Fitting a nanobody to an ArsR/SmtB family regulator

A protein surface that mixes hydrophobic side chains with charged ones poses a problem of compensation: a binder must cover the former while replacing the water it strips from the latter. Such a surface, spread over helices, strands and loops, was presented by a metalloregulator ArsR/SmtB family transcription factor from Gemmatimonadota. All structures and binding outcomes described here were computed rather than measured.

Target sequence, possibly one domain of the protein: MKKISRVFKALSDDTRLTIMGLVFRHGHLCVCETERILGISQSKASRHLRYLRDSGVLEDEREGLIINYRLPRDQNDELSTILAMLRELLAGRPIPDSGSVLVQMRAEREAA

Starting nanobody: EVQLVESGGGLVQAGGSLRLSCVASGIIDPNSWMAWYRQPPGNERDWVATIERKYASYADSVKGRFTVSRDNAKNTLYLQMNSLEPEDTATYYCWDEDRNIWGQGTLVTVSS

Here is the predicted structure of the unmutated complex.
């Protein structure tokens, strides 16, 4: 039960809501992608992503030297319901156009 | 090993419609994020639409005109493009985000 309030606290921030919108669009984000797209410092991006992870909204996954943040692969009914609601609420809202930046950054990692 | 093959591109007059298909040569996780990106001539590849299960997201420039859908039994991703404009002229790419694999692209040309 206390995990529901932690989730809502984590989502109660414009930057973290924007991060969620980007995750819904692109599947995952790392700190550097978040920094580049949002125009915020590495430390701010890292704090926001970790807050979402610590709340259970996101989980981290290592890909080589990169840590990616994505939706949990296993979601209980409560989290799944909250995320479905959030998808609906964010669908009509503007978030930064990010596709070309992400394609570039991810292609560099694929070449390694 | 899994390959993505796009088809359905071609020349169409403004206001027309096209349906693109992206067929995977192997099994794709039905929960994976699959997406369409496009690269206009002389420009960077940019995001168009994403689908994960039943949830779809669209770039602002295509909302209301394009519909992404998915047939997991056929390992196929679709993009229905209506009310096409000359600015939609691009090579359209299918992407499976979990594997970070791209198709070869299919060219869509919209004439005025």
């Amino acid at each position: 039960m206390k995990k529901i309030s932690r989730v809502f606290k984590a989502l109660s921030d414009d930057t973290r809501l924007t991060i969620m919108g980007l995750v819904f669009r692109h599947g995952h984000l790392c700190v550097c992608e978040t920094e580049r797209i949002l125009g915020i410092s590495q430390s701010k991006a890292s704090r926001h992503l970790r807050y979402l992870r610590d709340s259970g909204v996101l989980e981290d996954e290592r890909e080589g030297l990169i840590i990616n943040y994505r939706l949990p692969r296993d979601q209980n009914d409560e989290l799944s319901t909250i995320l479905a609601m959030l998808r609906e609420l964010l669908a009509g809202r503007p978030i930064p156009d990010s596709g070309s930046v992400l394609v570039q950054m991810r292609a560099e990692r694929e070449a390694a | 090993e899994v390959q993505l093959v796009e088809s359905g591109g071609g020349l169409v007059q403004a206001g027309g419609s096209l349906r693109l298909s992206c067929v995977a040569s192997g099994i794709i996780d039905p929960n994976s994020w699959m997406a369409w990106y496009r690269q206009p001539p002389g420009n960077e590849r940019d995001w168009v639409a994403t689908i994960e299960r039943k949830y779809a997201s669209y770039a602002d420039s295509v909302k209301g005109r394009f519909t992404v859908s998915r047939d997991n039994a056929k390992n196929t991703l679709y993009l229905q493009m209506n009310s096409l404009e000359p600015e939609d002229t691009a090579t359209y790419y299918c992407w499976d985000e979990d594997r970070n694999i791209w198709g070869q692209g299919t060219l869509v040309t919209v004439s005025s």

Residues are numbered sequentially along each chain, without an antibody numbering scheme. Every swap was made in the nanobody, and each mutant was built on and compared with the incumbent, the best design up to that point.

With T50E+D98W, computed binding went down sharply. In the starting design, T50 of CDR2 had lain against target R25 and hydrogen-bonded to its backbone, while D98 of CDR3 formed a salt bridge with target R70. The mutant had no reliable pose, and disturbing either polar contact could have been responsible.

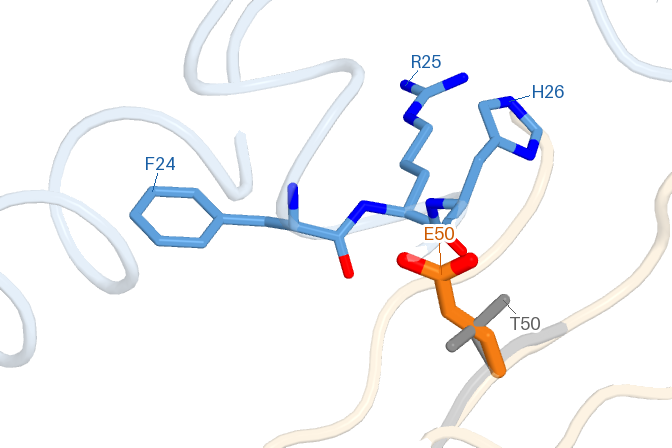
T50E is overlaid on the earlier pose near target F24, R25 and H26, with the old side chain gray, the new one orange and target residues blue. Only one of the repeated predictions is pictured each time, with dashes for its possible hydrogen bonds; the text follows the consensus of the predictions, so the two can differ.

W33M+Y55D was predicted to impair binding severely. W33 in CDR1 had touched target G27 and L71 and hydrogen-bonded to the F24 backbone, and Y55 in CDR2 had covered target A84 and R87. Removing both rings plausibly cost too much packing, although the mutant could not be placed with confidence.

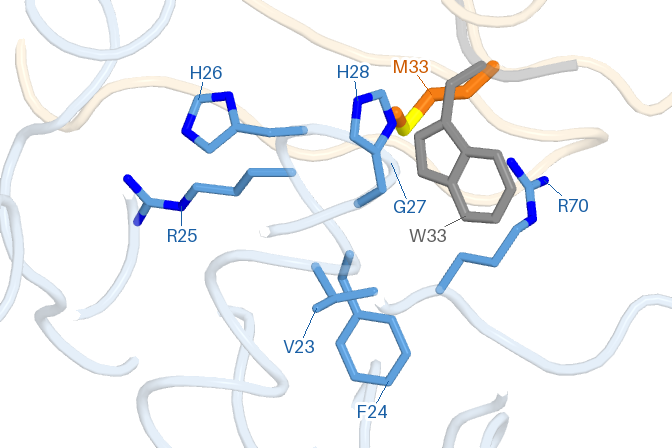
W33M is overlaid on the earlier pose beside target residues V23 to H28 and R70.

S57D, in CDR2, was expected to hurt. The serine had only grazed target F24, and the aspartate mutant's placement was uncertain, so the contacts offered no explanation.

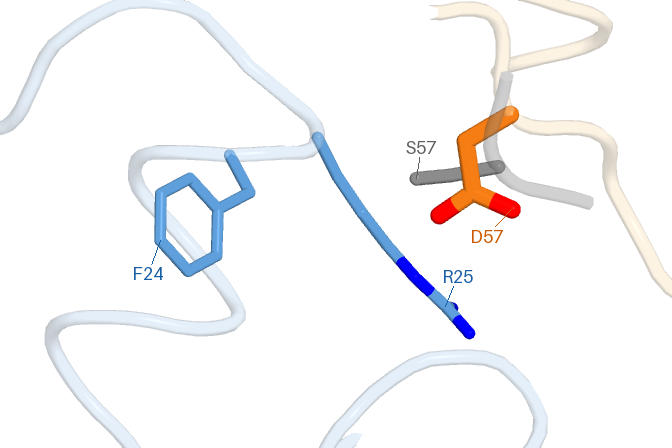
S57D is shown with target F24 and R25.

Computed binding also went down with T50P+E97V, which yielded no dependable model of the complex. Proline removed the hydroxyl from the position facing target R25 and may have strained the nanobody's backbone. Valine replaced a CDR3 glutamate that had scarcely reached target G27 and H28.

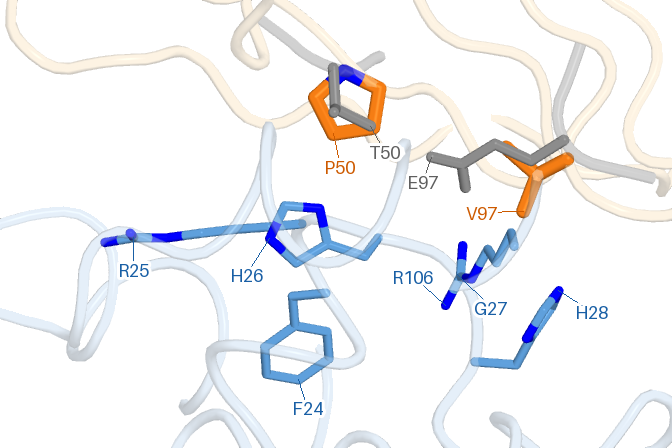
T50P and E97V are shown with target residues F24 to H28 and R106.

E97N+N100Y was predicted to improve binding, and this mutant became the incumbent. The shorter, neutral N97 settled against the target loop, hydrogen-bonding to H28 and the G27 backbone, while its own backbone bonded to target R70. Nearby in CDR3, N100 had merely brushed target E110, but Y100 rested on target H28 and E63 and hydrogen-bonded to E61 and N68. Nanobody W33 also gained contact with target R25 and H26. Both swaps seemed to turn marginal positions into useful ones, and their shares could not be separated.

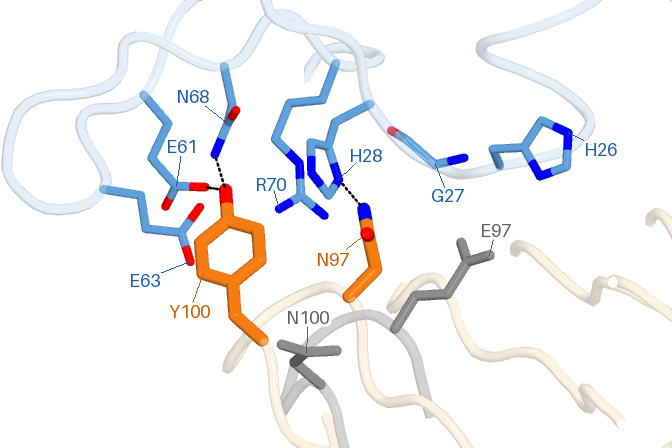
E97N and N100Y are shown with target H26, G27, H28, E61, E63, N68 and R70.

S57E+Y100N was predicted to diminish binding. E57 made only glancing contact with target F24 and R25. The restored N100 formed a hydrogen bond to target E63 but gave up the tyrosine's packing and its bonds to target E61 and N68, the likelier source of the loss.

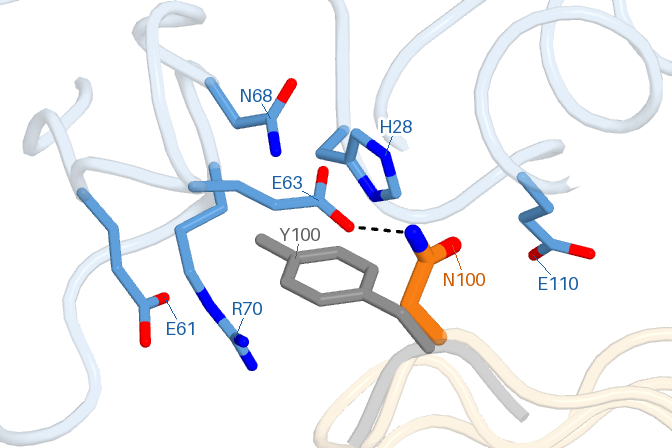
Y100N is shown with target H28, E61, E63, N68, R70 and E110.

With W33I+E52W, computed binding went up greatly, and the pair was carried forward. The smaller I33 kept contact with target F24, G27 and L71. In CDR2, E52 had formed a salt bridge with target R87, whereas W52 spread across target F24, L71, L83, A84 and R87. Nanobody R53 gained hydrogen bonds to target Q75 and S80, and Y55 reached target E88, although framework W47 lost a bond to the target R25 backbone. In effect the large ring had moved to a position from which it could cover a hydrophobic patch, perhaps helped by the room left at position 33.

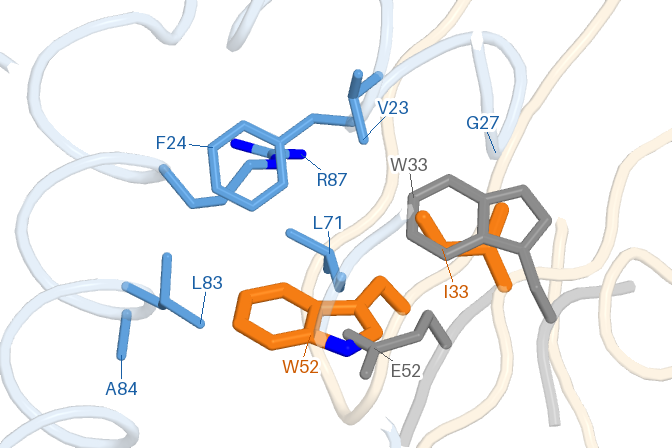
W33I and E52W are shown with target V23, F24, G27, L71, L83, A84 and R87.

Y55P was expected to hurt badly. The tyrosine had lain along target A84, R87 and E88, and without it no convincing pose emerged. Proline could hardly cover that stretch of helix and may also have distorted CDR2.

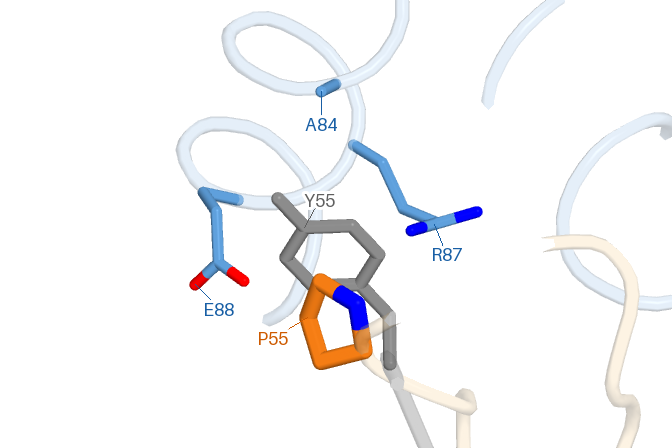
Y55P is shown with target A84, R87 and E88.

I33W+N97E restored two starting residues and was predicted to diminish binding greatly, with no trustworthy pose. W33 may now have competed with W52 for target F24 and L71. Glutamate, being longer and unable to donate a side-chain hydrogen bond, was probably a poor substitute for N97 beside target G27 and H28.

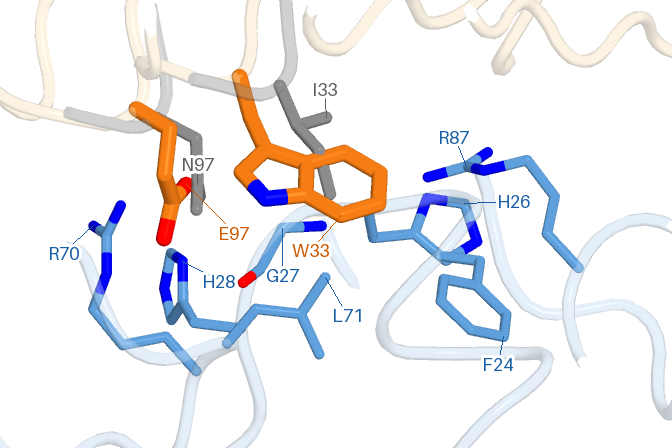
I33W and N97E are shown with target F24, H26, G27, H28, R70, L71 and R87.

For S57T+D98W, computed binding went down. T57 gained a hydrogen bond to target R87, and nanobody W95 gained packing on target H26 and G27. However, D98 had by now been forming salt bridges with target R70 and R73, plus a backbone hydrogen bond to R73, while W98 only leaned on R73. Nanobody N97 and Y100 lost their bonds to target R70 as well. The new packing apparently did not repay the broken polar network.

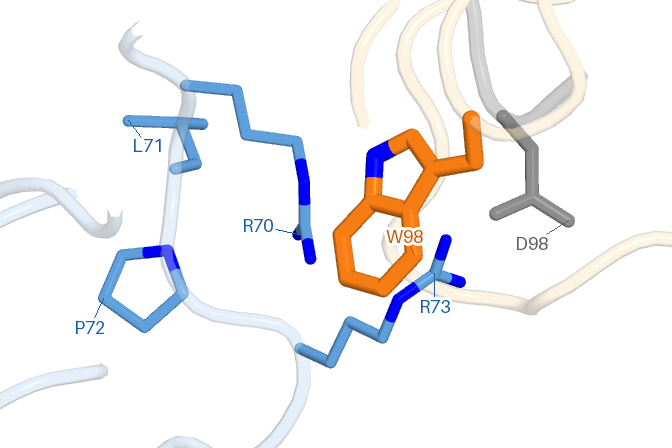
D98W is shown with target R70, L71, P72 and R73.

R53Y, in CDR2, was predicted to impair binding heavily. The arginine had hydrogen-bonded to target Q75 and S80, and the mutant could not be positioned reliably. A rigid ring with one hydroxyl presumably could not replace a flexible side chain bearing several donors.

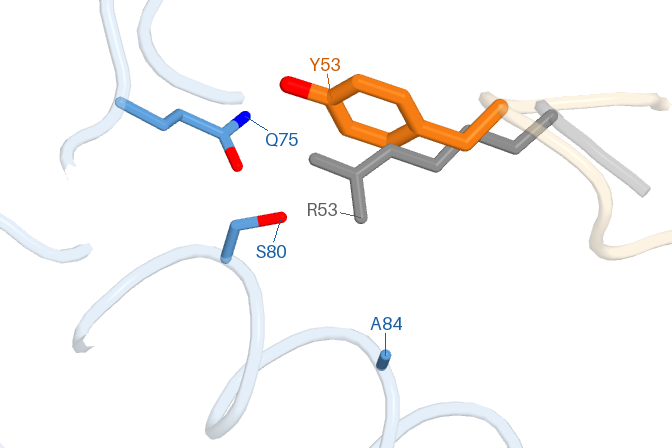
R53Y is shown with target Q75, S80 and A84.

Computed binding went down steeply for I33R+N97D, again without a credible pose. Arginine brought a charge to the position facing target F24 and L71. Aspartate kept the shape of N97 but exchanged its amide for a carboxylate, which cannot donate to a backbone carbonyl such as that of target G27. Either mismatch might have sufficed.

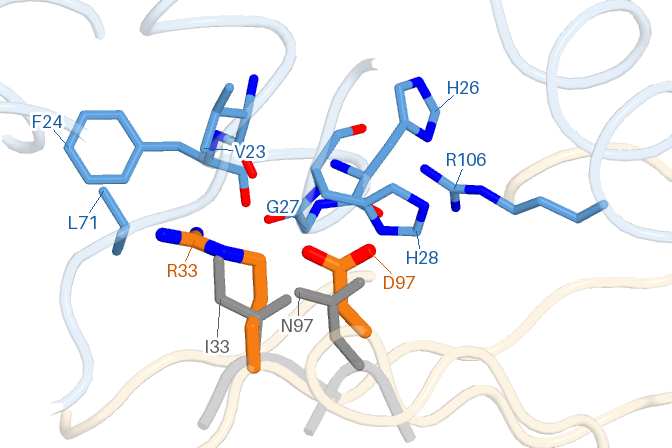
I33R and N97D are overlaid on the earlier pose with target V23, F24, H26, G27, H28, L71 and R106.

N97H alone was expected to hurt considerably. Histidine touched target H26 and G27 and hydrogen-bonded to the H26 backbone, but the asparagine's bonds to target G27, H28 and R70 disappeared. Nanobody Y37 lost its bond to target H26, and W95 and Y100 lost packing on target H28 and E61, respectively. The ring seemed too bulky to fit without unsettling its neighbors.

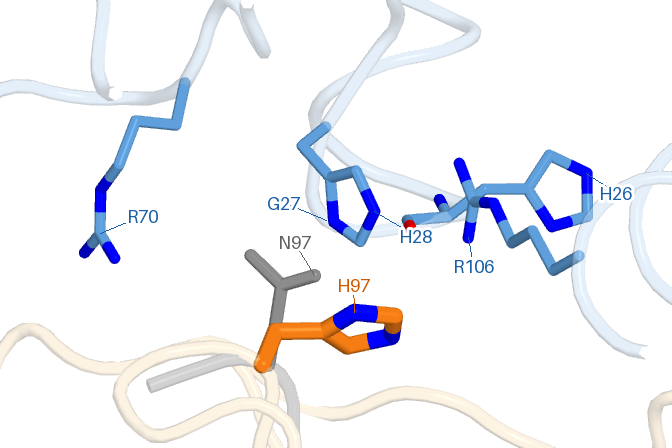
N97H is shown with target H26, G27, H28, R70 and R106.

Y100F was predicted to diminish binding sharply. In the incumbent, the tyrosine lay against target H28, E61, E63 and N68 and hydrogen-bonded to E61 and R70. The mutant lacked only the hydroxyl yet had no well-defined pose, suggesting that a ring on this polar surface needed a group to satisfy the charges around it.

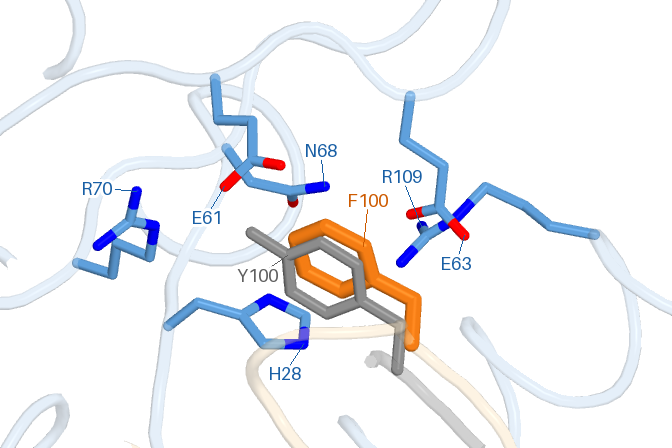
Y100F is shown with target H28, E61, E63, N68, R70 and R109.

W52A+Y55E sent computed binding far down. A52 left the hydrophobic patch and just skimmed target R87, while E55 retained contact with target A84 and R87 but not E88. Nanobody R53 lost its bonds to target Q75 and S80, and T50 its packing on target R25. W47 regained its bond to the target R25 backbone, evidently too little to offset the losses.

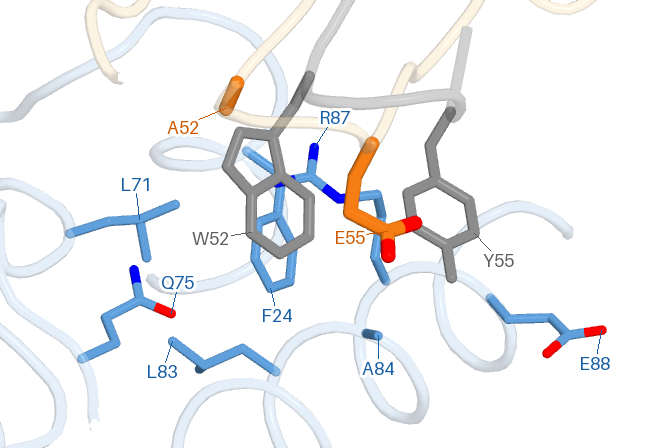
W52A and Y55E are shown with target F24, L71, Q75, L83, A84, R87 and E88.

S57D, now made on the incumbent carrying I33, W52, N97 and Y100, was predicted to boost binding and was retained. The serine had been at the fringe of target R87, whereas the aspartate formed a salt bridge with target R25. The same swap had been expected to hurt the starting design, so its value depended on context. Perhaps the intervening swaps had positioned CDR2 for this pairing, or the removal of E52 had relieved repulsion between acids.

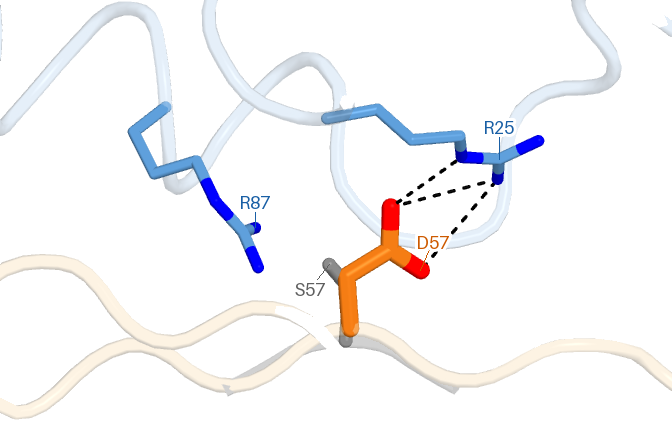
S57D is shown with target R25 and R87.

W52V+Y100E was predicted to impair binding drastically, and no secure pose was found. Valine was probably too small to span the target patch from F24 to L83 as tryptophan had. Glutamate removed the ring and hydroxyl of Y100 and would have placed a negative charge near target E61 and E63.

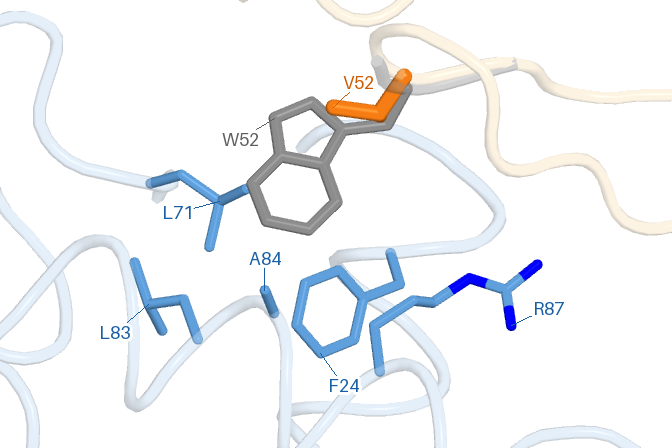
W52V is overlaid on the earlier pose with target F24, L71, L83, A84 and R87.

The best design overall carried W33I+E52W+S57D+E97N+N100Y. Its computed binding was far above that of the starting nanobody, and its interface was predicted with confidence.

Final nanobody: EVQLVESGGGLVQAGGSLRLSCVASGIIDPNSIMAWYRQPPGNERDWVATIWRKYADYADSVKGRFTVSRDNAKNTLYLQMNSLEPEDTATYYCWDNDRYIWGQGTLVTVSS

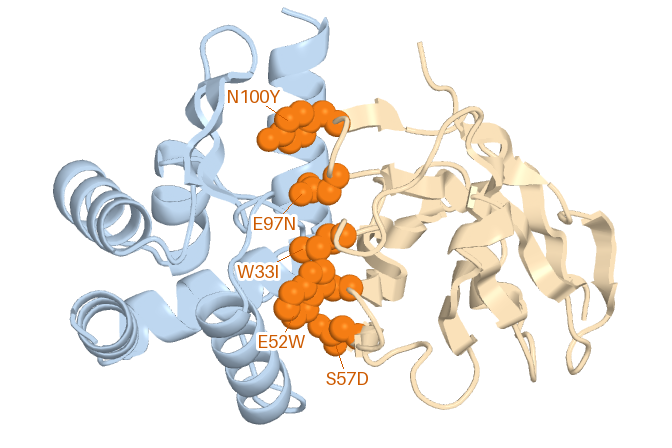
The whole final complex is shown with the target pale blue, the nanobody pale orange and the side chains that differ from the start as orange spheres.

For this target, the predictions favored a hydrophobic center surrounded by closely matched polar groups. The target patch of F24, L71, L83 and A84 was best covered by a large aromatic at nanobody position 52, paired with a compact aliphatic residue at 33, while Y55 lay along the adjoining helix. In CDR3, the preferred residues were a small neutral amide at 97 for target G27 and H28, an acid at 98 for target R70 and R73, and tyrosine at 100 for target E61 and R70. R53 supplied donors to target Q75 and S80, T50 bonded to the target R25 backbone, and aspartate at 57 paired with R25, though it was favored only in the remodeled interface. Framework Y37, R45, D46 and W47, never varied, completed the contact with target R25, H26, S100 and V103.

The predictions argued most directly against proline at 55, tyrosine at 53, histidine at 97 and loss of the hydroxyl at 100. On the weaker evidence of paired swaps, they also disfavored small residues at 52, tryptophan or arginine at 33 alongside W52, acids at 55, 97 or 100, tryptophan at 98, and glutamate or proline at 50.